Fitting a nanobody to an aminotransferase surface

The chemical problem at this site is to cover exposed hydrophobic side chains while accommodating the charged ones scattered among them, on a helical surface bordered by strands and loops. The target is a probable branched-chain-amino-acid aminotransferase from a Rhodospirillaceae bacterium. All the structures and binding outcomes here are computed, and none is measured.

The target sequence is: MSTARYSMLSQVDDWSSGAAWVDGKFVPAGLAAVSVFDWGFTRSDVTYDVVHVWRGQFFRLADHISRFRRSVAGLRMELRLSDIELSEILHGCVRRSGLRDAYVAMILTRGEPNPKWPKRLPSAFKGSNKLVC

The starting binder, a 119-residue nanobody, is: QVQLVESGGGLVQPGGSLRLSCAASGSTSGILAMGWYRQAPGEQRESVASMFTDGWIQYADSVKGRFTISRDNAKNTVALQMNSLKPEDTAVYYCHAVQDLVDGIRRYWGQGTQVTVSS

Predicted complex (target, then binder):
């Protein structure tokens, strides 16, 4: 428990229990969220891979990224980031959290369908796949 | 602010070798990764190699086994040893650094150095 919570009546960001990257931004793990209308939630249209960090180092990160990409391709989703960019995000999460022993998940969901495009909505998904780390 | 100073480009024959070097200076606290990108004419800039502060290294598939990224003892200097060069490696190579700051990631680029592989 940090003393920063006593200095402000509003919530101060607490990264010590974990960090996430959602919607292009790093956020404390307690603030990470996806819409309940995301098809990863409503339809289990999601895949993930989890990598272990011990003593501040990832264990077999390249293997986990490769497996994640195979899973993504198997669901016919698209991850627009390069392996290096994905690695930057994962390292950023660990660094911000300060955790030296952790599990880090790479998660891709189908996403939330565009609510302004009702045409053909019952027969096909239209929208962007969503990466959460 | 981080400044990147790079060197080592040039013209070589296929099968030849080149070594690129890049040093970061200025406000270097929070550097998460340093590495190299390249851009051929008419192509998008692509990542080549990156080295993270924990020693983890990522290479593009097209260069694995031929290129080696290394870090100088200063930790804010990276080098790229390029062996068995092919004409498709011809590009402008940019040093790249990623700095992890409270309000987000900052990205920095060198001015680029031309590598030309031609018989």
């Amino acid at each position: 428990m940090s003393t920063a919570r006593y200095s402000m009546l509003s919530q101060v960001d607490d990264w010590s229990s974990g960090a996430a990257w959602v919607d292009g931004k790093f956020v404390p793990a307690g603030l990470a969220a996806v819409s309940v209308f995301d098809w990863g939630f409503t339809r289990s249209d999601v895949t993930y891979d989890v990598v272990h960090v011990w003593r501040g180092q990832f264990f077999r990160l390249a293997d986990h990224i490769s497996r994640f990409r195979r899973s993504v391709a198997g669901l016919r989703m698209e991850l627009r980031l390069s392996d290096i960019e994905l690695s930057e995000i994962l390292h950023g999460c660990v660094r911000r959290s300060g955790l030296r022993d952790a599990y880090v998940a790479m998660i891709l969901t189908r996403g939330e369908p565009n609510p302004k495009w009702p045409k053909r909505l019952p027969s096909a998904f239209k929208g962007s796949n969503k990466l959460v780390c | 602010q981080v400044q990147l100073v790079e060197s080592g480009g040039g013209l070589v024959q296929p099968g030849g070798s080149l070594r690129l070097s890049c040093a970061a200076s200025g406000s270097t606290s929070g550097i998460l990764a340093m590495g190299w990108y390249r851009q051929a004419p008419g192509e998008q800039r692509e990542s080549v190699a990156s080295m993270f502060t924990d020693g983890w290294i990522q290479y593009a598939d097209s260069v694995k086994g031929r290129f080696t990224i290394s870090r100088d003892n200063a930790k804010n200097t990276v080098a790229l040893q390029m062996n068995s060069l092919k004409p498709e490696d011809t590009a402008v190579y940019y040093c790249h650094a990623v700095q992890d700051l409270v309000d987000g990631i900052r990205r920095y680029w060198g001015q680029g150095t031309q590598v030309t592989v031609s018989s």

Numbering runs sequentially along each chain, without an antibody scheme. The starting design has no reliably modelled pose, and each step edits the best design so far.

We begin with F52I, in the binder's CDR2, and predicted affinity worsens. A branched aliphatic side chain replaces an aromatic ring, but neither version docks convincingly, so there are no contacts to explain the difference. Phe52 stays.

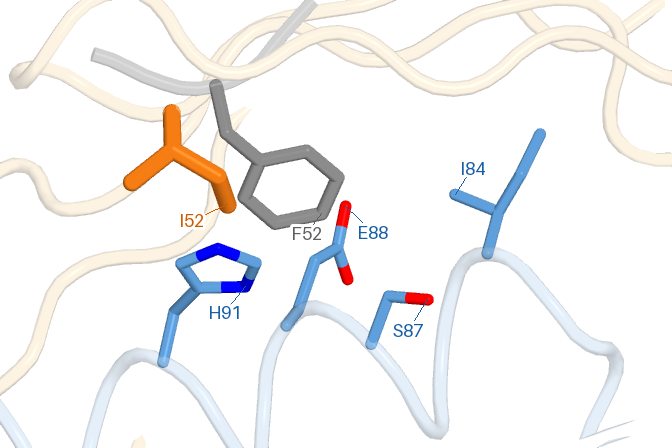
F52I near target Ile84, Ser87, Glu88 and His91, with the old side chain gray, the new one orange and the target's residues blue. In every panel, a dashed line is a polar contact in that particular model; some don't hold up in repeat predictions, and the text doesn't count them.

F52N, at the same position, also seems to hurt binding in the model. The small polar amide leaves the pose just as uncertain, and we keep the starting design.

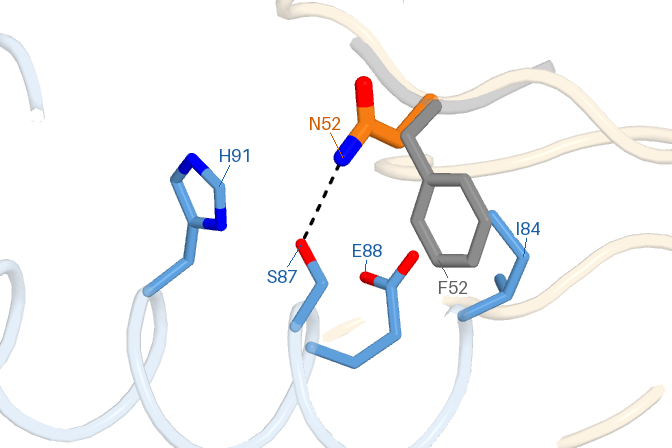
F52N near target Ile84, Ser87, Glu88 and His91, with the old binder laid onto the new pose.

With S50Q, also in CDR2, predicted affinity climbs. A credible pose now emerges, with Gln50 lying against the target's Ile84. Glutamine reaches farther than serine, and its methylenes may offer that hydrophobic side chain some cover. This becomes the best design so far.

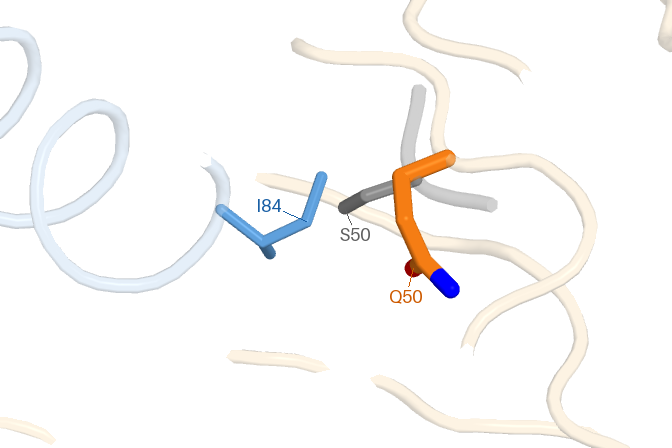
S50Q beside target Ile84.

Next is I105F, in CDR3, and computed affinity improves. Isoleucine already meets the target's Phe26 and Glu88; phenylalanine keeps both and reaches Ile89 too. The larger ring probably fills the space between strand and helix more fully. Phe105 is carried forward.

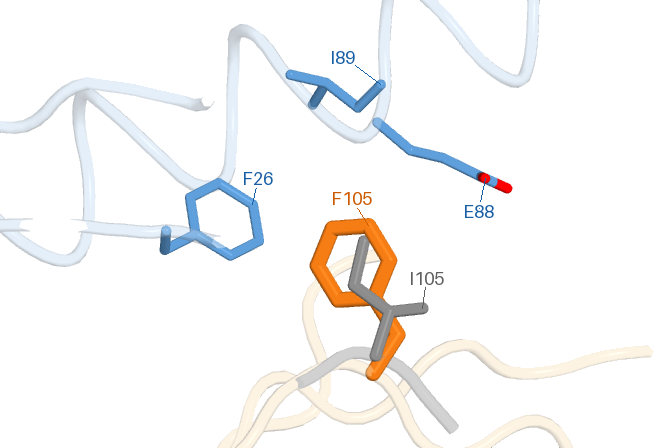
I105F with target Phe26, Glu88 and Ile89.

V102W, in CDR3, looks binding-neutral in the prediction. Residue 102 keeps its backbone hydrogen bond to the target's Arg96, and the indole adds packing on that arginine, but the binder's Leu101 loses its own backbone bond to it. Gain and loss may cancel, and Val102 stays.

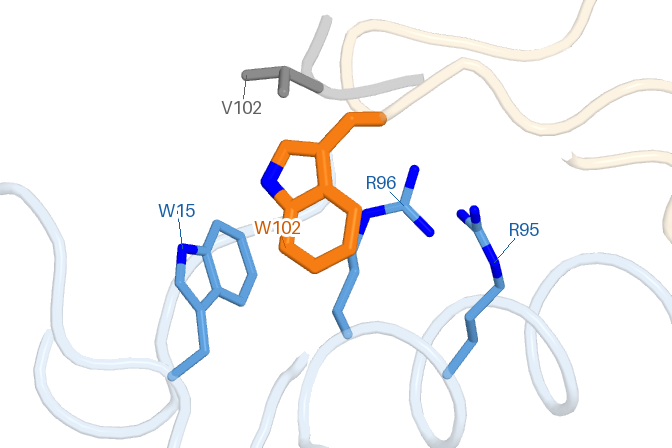
V102W with target Trp15, Arg95 and Arg96.

When T53A is made in CDR2, modelled affinity rises. Neither threonine nor alanine touches the target consistently, so the contacts do not explain this, though an effect on loop shape is possible. Ala53 joins the best design so far.

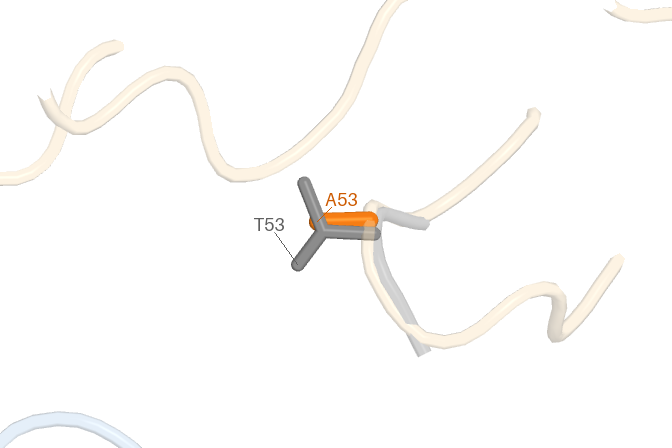
T53A, with no target residue close enough to draw.

F105V follows, and predicted affinity falls sharply. Valine still touches the target's Phe26 but gives up Glu88 and Ile89. Elsewhere, the binder's Val102 loses its backbone bond to Arg96, while its Ser47 gains contact with Ile84. The order of phenylalanine, isoleucine, then valine suggests that this position rewards hydrophobic reach. We keep Phe105.

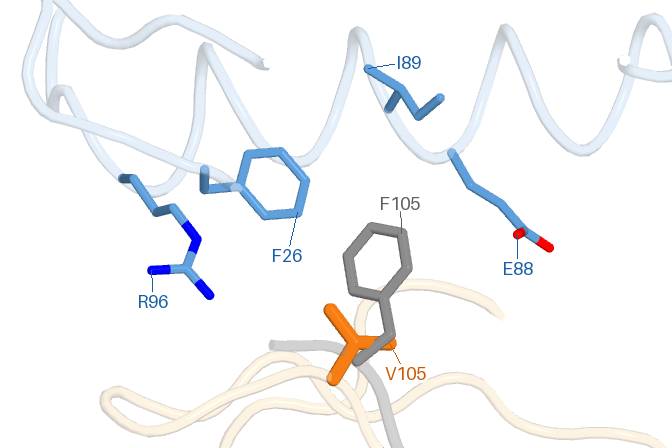
F105V with target Phe26, Glu88, Ile89 and Arg96.

H96A, at the base of the binder's CDR3, appears to weaken computed binding. The histidine only grazes the target's Glu88, and alanine makes no lasting contact. Yet the binder's Phe52 also comes off Ile84, and its Val102 loses the bond to target Arg96. His96 may therefore help position its neighbours, and it is retained.

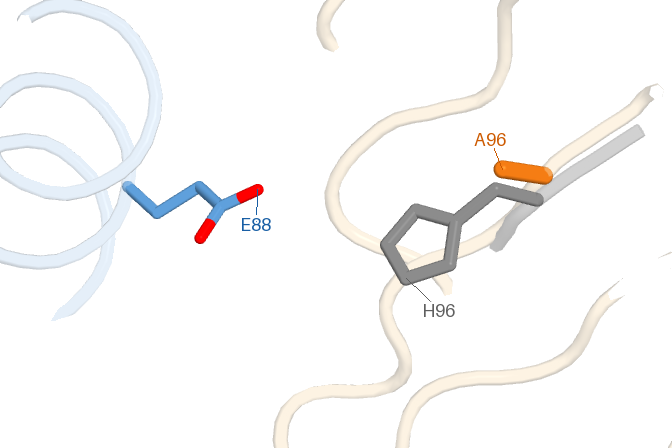
H96A near target Glu88.

With L101G, in CDR3, predicted affinity holds roughly level. Residue 101 bonds to the target's Arg96 through its backbone, which glycine does too. The binder's Asp100 and Val102 lose backbone bonds to Arg95 and Arg96 respectively, at little apparent cost. The leucine side chain seems dispensable, but with nothing gained it stays.

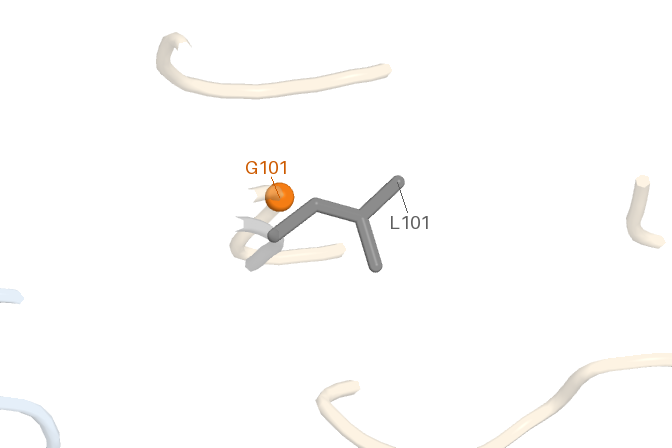
L101G, with no target residue near enough to show.

For V98Y, also in CDR3, modelled affinity is much worse. Tyrosine rests on the target's Glu88 as valine does, but the binder's Leu32 and Phe105 both lose that glutamate, and its Phe52 loses Ile84. A new backbone bond from binder Gly104 to Arg96 does not compensate. The ring probably crowds its neighbours off the helix, and Val98 remains.

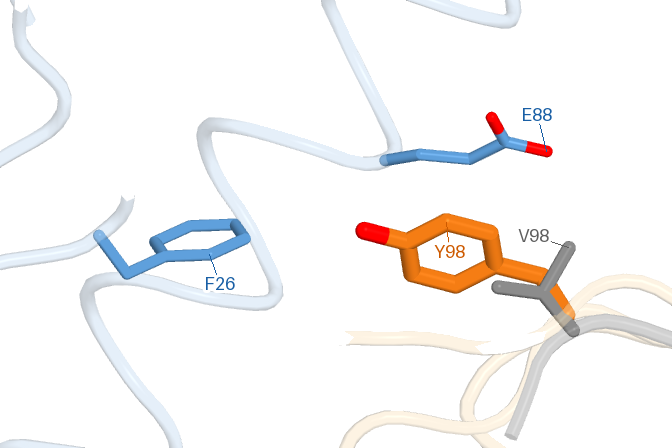
V98Y with target Phe26 and Glu88.

L32Y, in CDR1, seems to hurt predicted binding badly. Leucine sits against the target's Glu88, His91 and Gly92. Tyrosine keeps the latter two, reaches Arg95, and trades packing on Glu88 for a hydrogen bond to its backbone. The binder's Tyr37 bonds to Glu88, and its Ser47 bonds to Ser82 and touches Ile84. However, binder Phe52 leaves Ile84, and Asp100 and Val102 lose their backbone bonds to the target's arginines. The longer side chain likely forces a poorer overall fit despite the new bonds, so Leu32 stays.

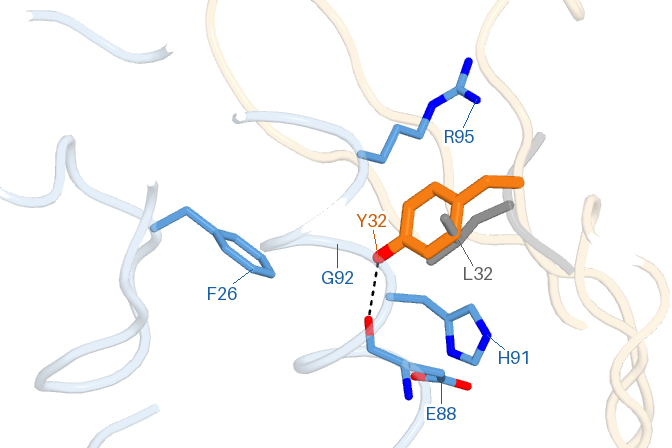
L32Y with target Phe26, Glu88, His91, Gly92 and Arg95.

With F52H, computed affinity drops steeply. In the best design so far, Phe52 spreads across the target's Ile84, Ser87, Glu88 and His91; with histidine, no dependable pose remains. Since isoleucine and asparagine also fare worse, the position seems to need a ring that is both broad and nonpolar. Phe52 is kept.

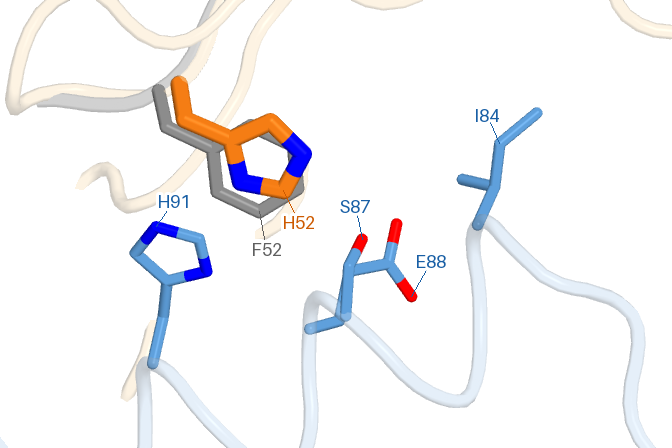
F52H with target Ile84, Ser87, Glu88 and His91.

Next comes G104D, in CDR3, and predicted affinity declines. Glycine just brushes the target's Arg96, but aspartate forms no salt bridge there, nor any stable contact, and the binder's Phe105 loses Ile89. The loop may rely on glycine's conformational freedom to seat that ring. We keep Gly104.

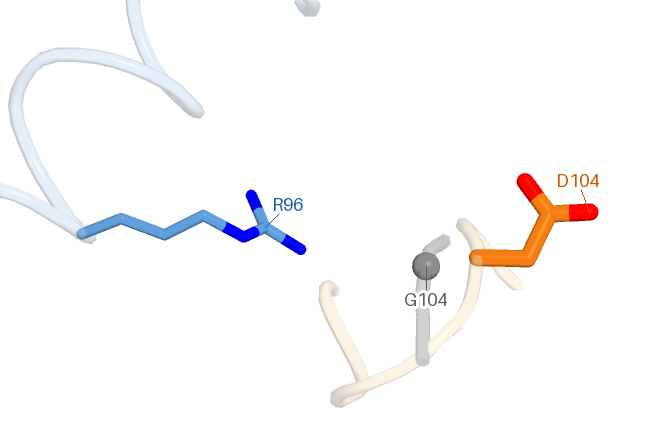
G104D near target Arg96.

D103Y, next door, seems to help binding in the model. Aspartate has no persistent partner, whereas tyrosine hydrogen-bonds to the target's Asp13, lies against Asp13 and Trp15, and pairs backbone to backbone with Phe26. The binder's Gly30 and Gly104 gain backbone bonds to Arg95 and Arg96 respectively, while its Asp100 gives up packing and a backbone bond at Arg95 and settles against Arg96. A hydroxyl-bearing ring plausibly suits this acidic, aromatic corner better than another carboxylate. Tyr103 is carried forward.

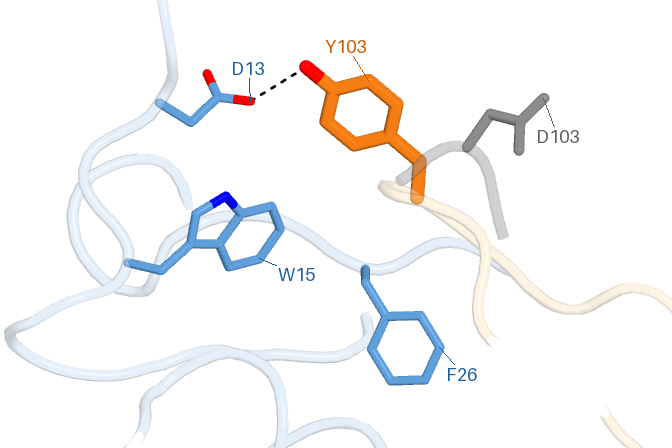
D103Y with target Asp13, Trp15 and Phe26.

When W56D is made in CDR2, predicted affinity plunges. Tryptophan covers the target's Leu61, Ser87 and His91, and with aspartate the binder can no longer be placed reliably. A short, charged side chain is presumably a poor substitute for an indole against leucine. Trp56 stays.

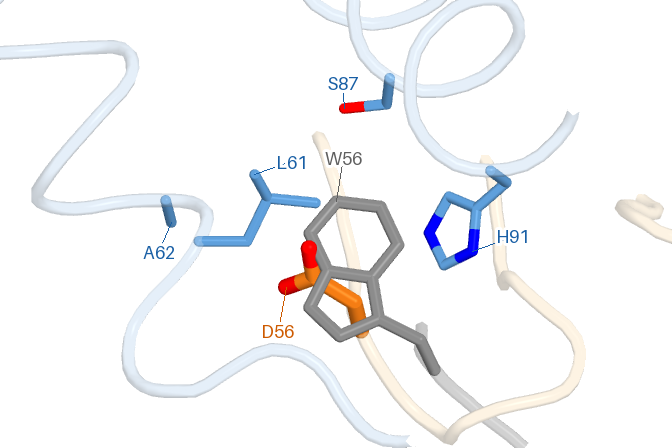
W56D with target Leu61, Ala62, Ser87 and His91.

For A33L, in CDR1, computed affinity is far worse. Leucine reaches the target's Glu88, where alanine has no regular contact; binder Trp56 also gains Ala62, and Asp100 recovers its backbone bond to Arg95. But the binder's Gly30 and Leu32 lose Arg95, and its Phe52 loses Ile84. The added bulk probably shifts the binder on the helix, and Ala33 is kept.

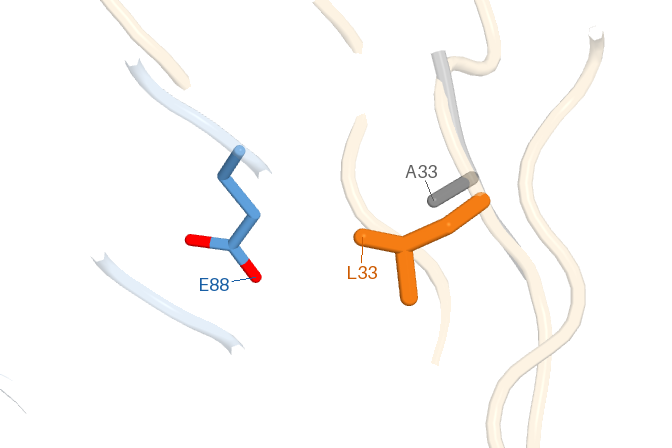
A33L beside target Glu88.

The best design overall carries S50Q, T53A, D103Y and I105F. It has a confidently modelled interface and is predicted to bind far better than the start.

Its sequence is: QVQLVESGGGLVQPGGSLRLSCAASGSTSGILAMGWYRQAPGEQRESVAQMFADGWIQYADSVKGRFTISRDNAKNTVALQMNSLKPEDTAVYYCHAVQDLVYGFRRYWGQGTQVTVSS

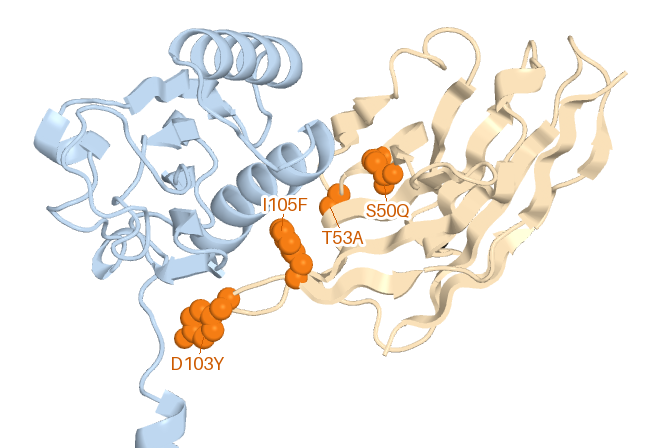
The whole final complex, with the target pale blue, the binder pale orange and the side chains that differ from the start as orange spheres.

For this target, the predictions favor broad aromatic side chains in well-defined places: binder Phe52 across the helix from Ile84 to His91, Trp56 over Leu61, Phe105 against Phe26 and Ile89, and Tyr103 beside Asp13 and Trp15. They also favor the reach of the binder's Gln50 toward Ile84 and, for reasons the contacts leave open, alanine at 53.

Polar contacts surround that packing. The binder's Asp100 forms salt bridges with Arg95 and Arg96, its Arg107 pairs with Glu88, and its Asp54 hydrogen-bonds to Gln57 and His91, though no edit tests these side chains. The target's Arg96 is also held by CDR3 backbone, which may explain why binder positions 101 and 102 tolerate the substitutions tried.

The predictions argue against shrinking the binder's aromatics or swapping them for small polar residues, against replacing Gly104 with aspartate or His96 with alanine, and against enlarging Leu32, Ala33 or Val98. Near the target's Glu88, they favor compact side chains at these three positions, leaving Phe52 room to lie fully against the helix.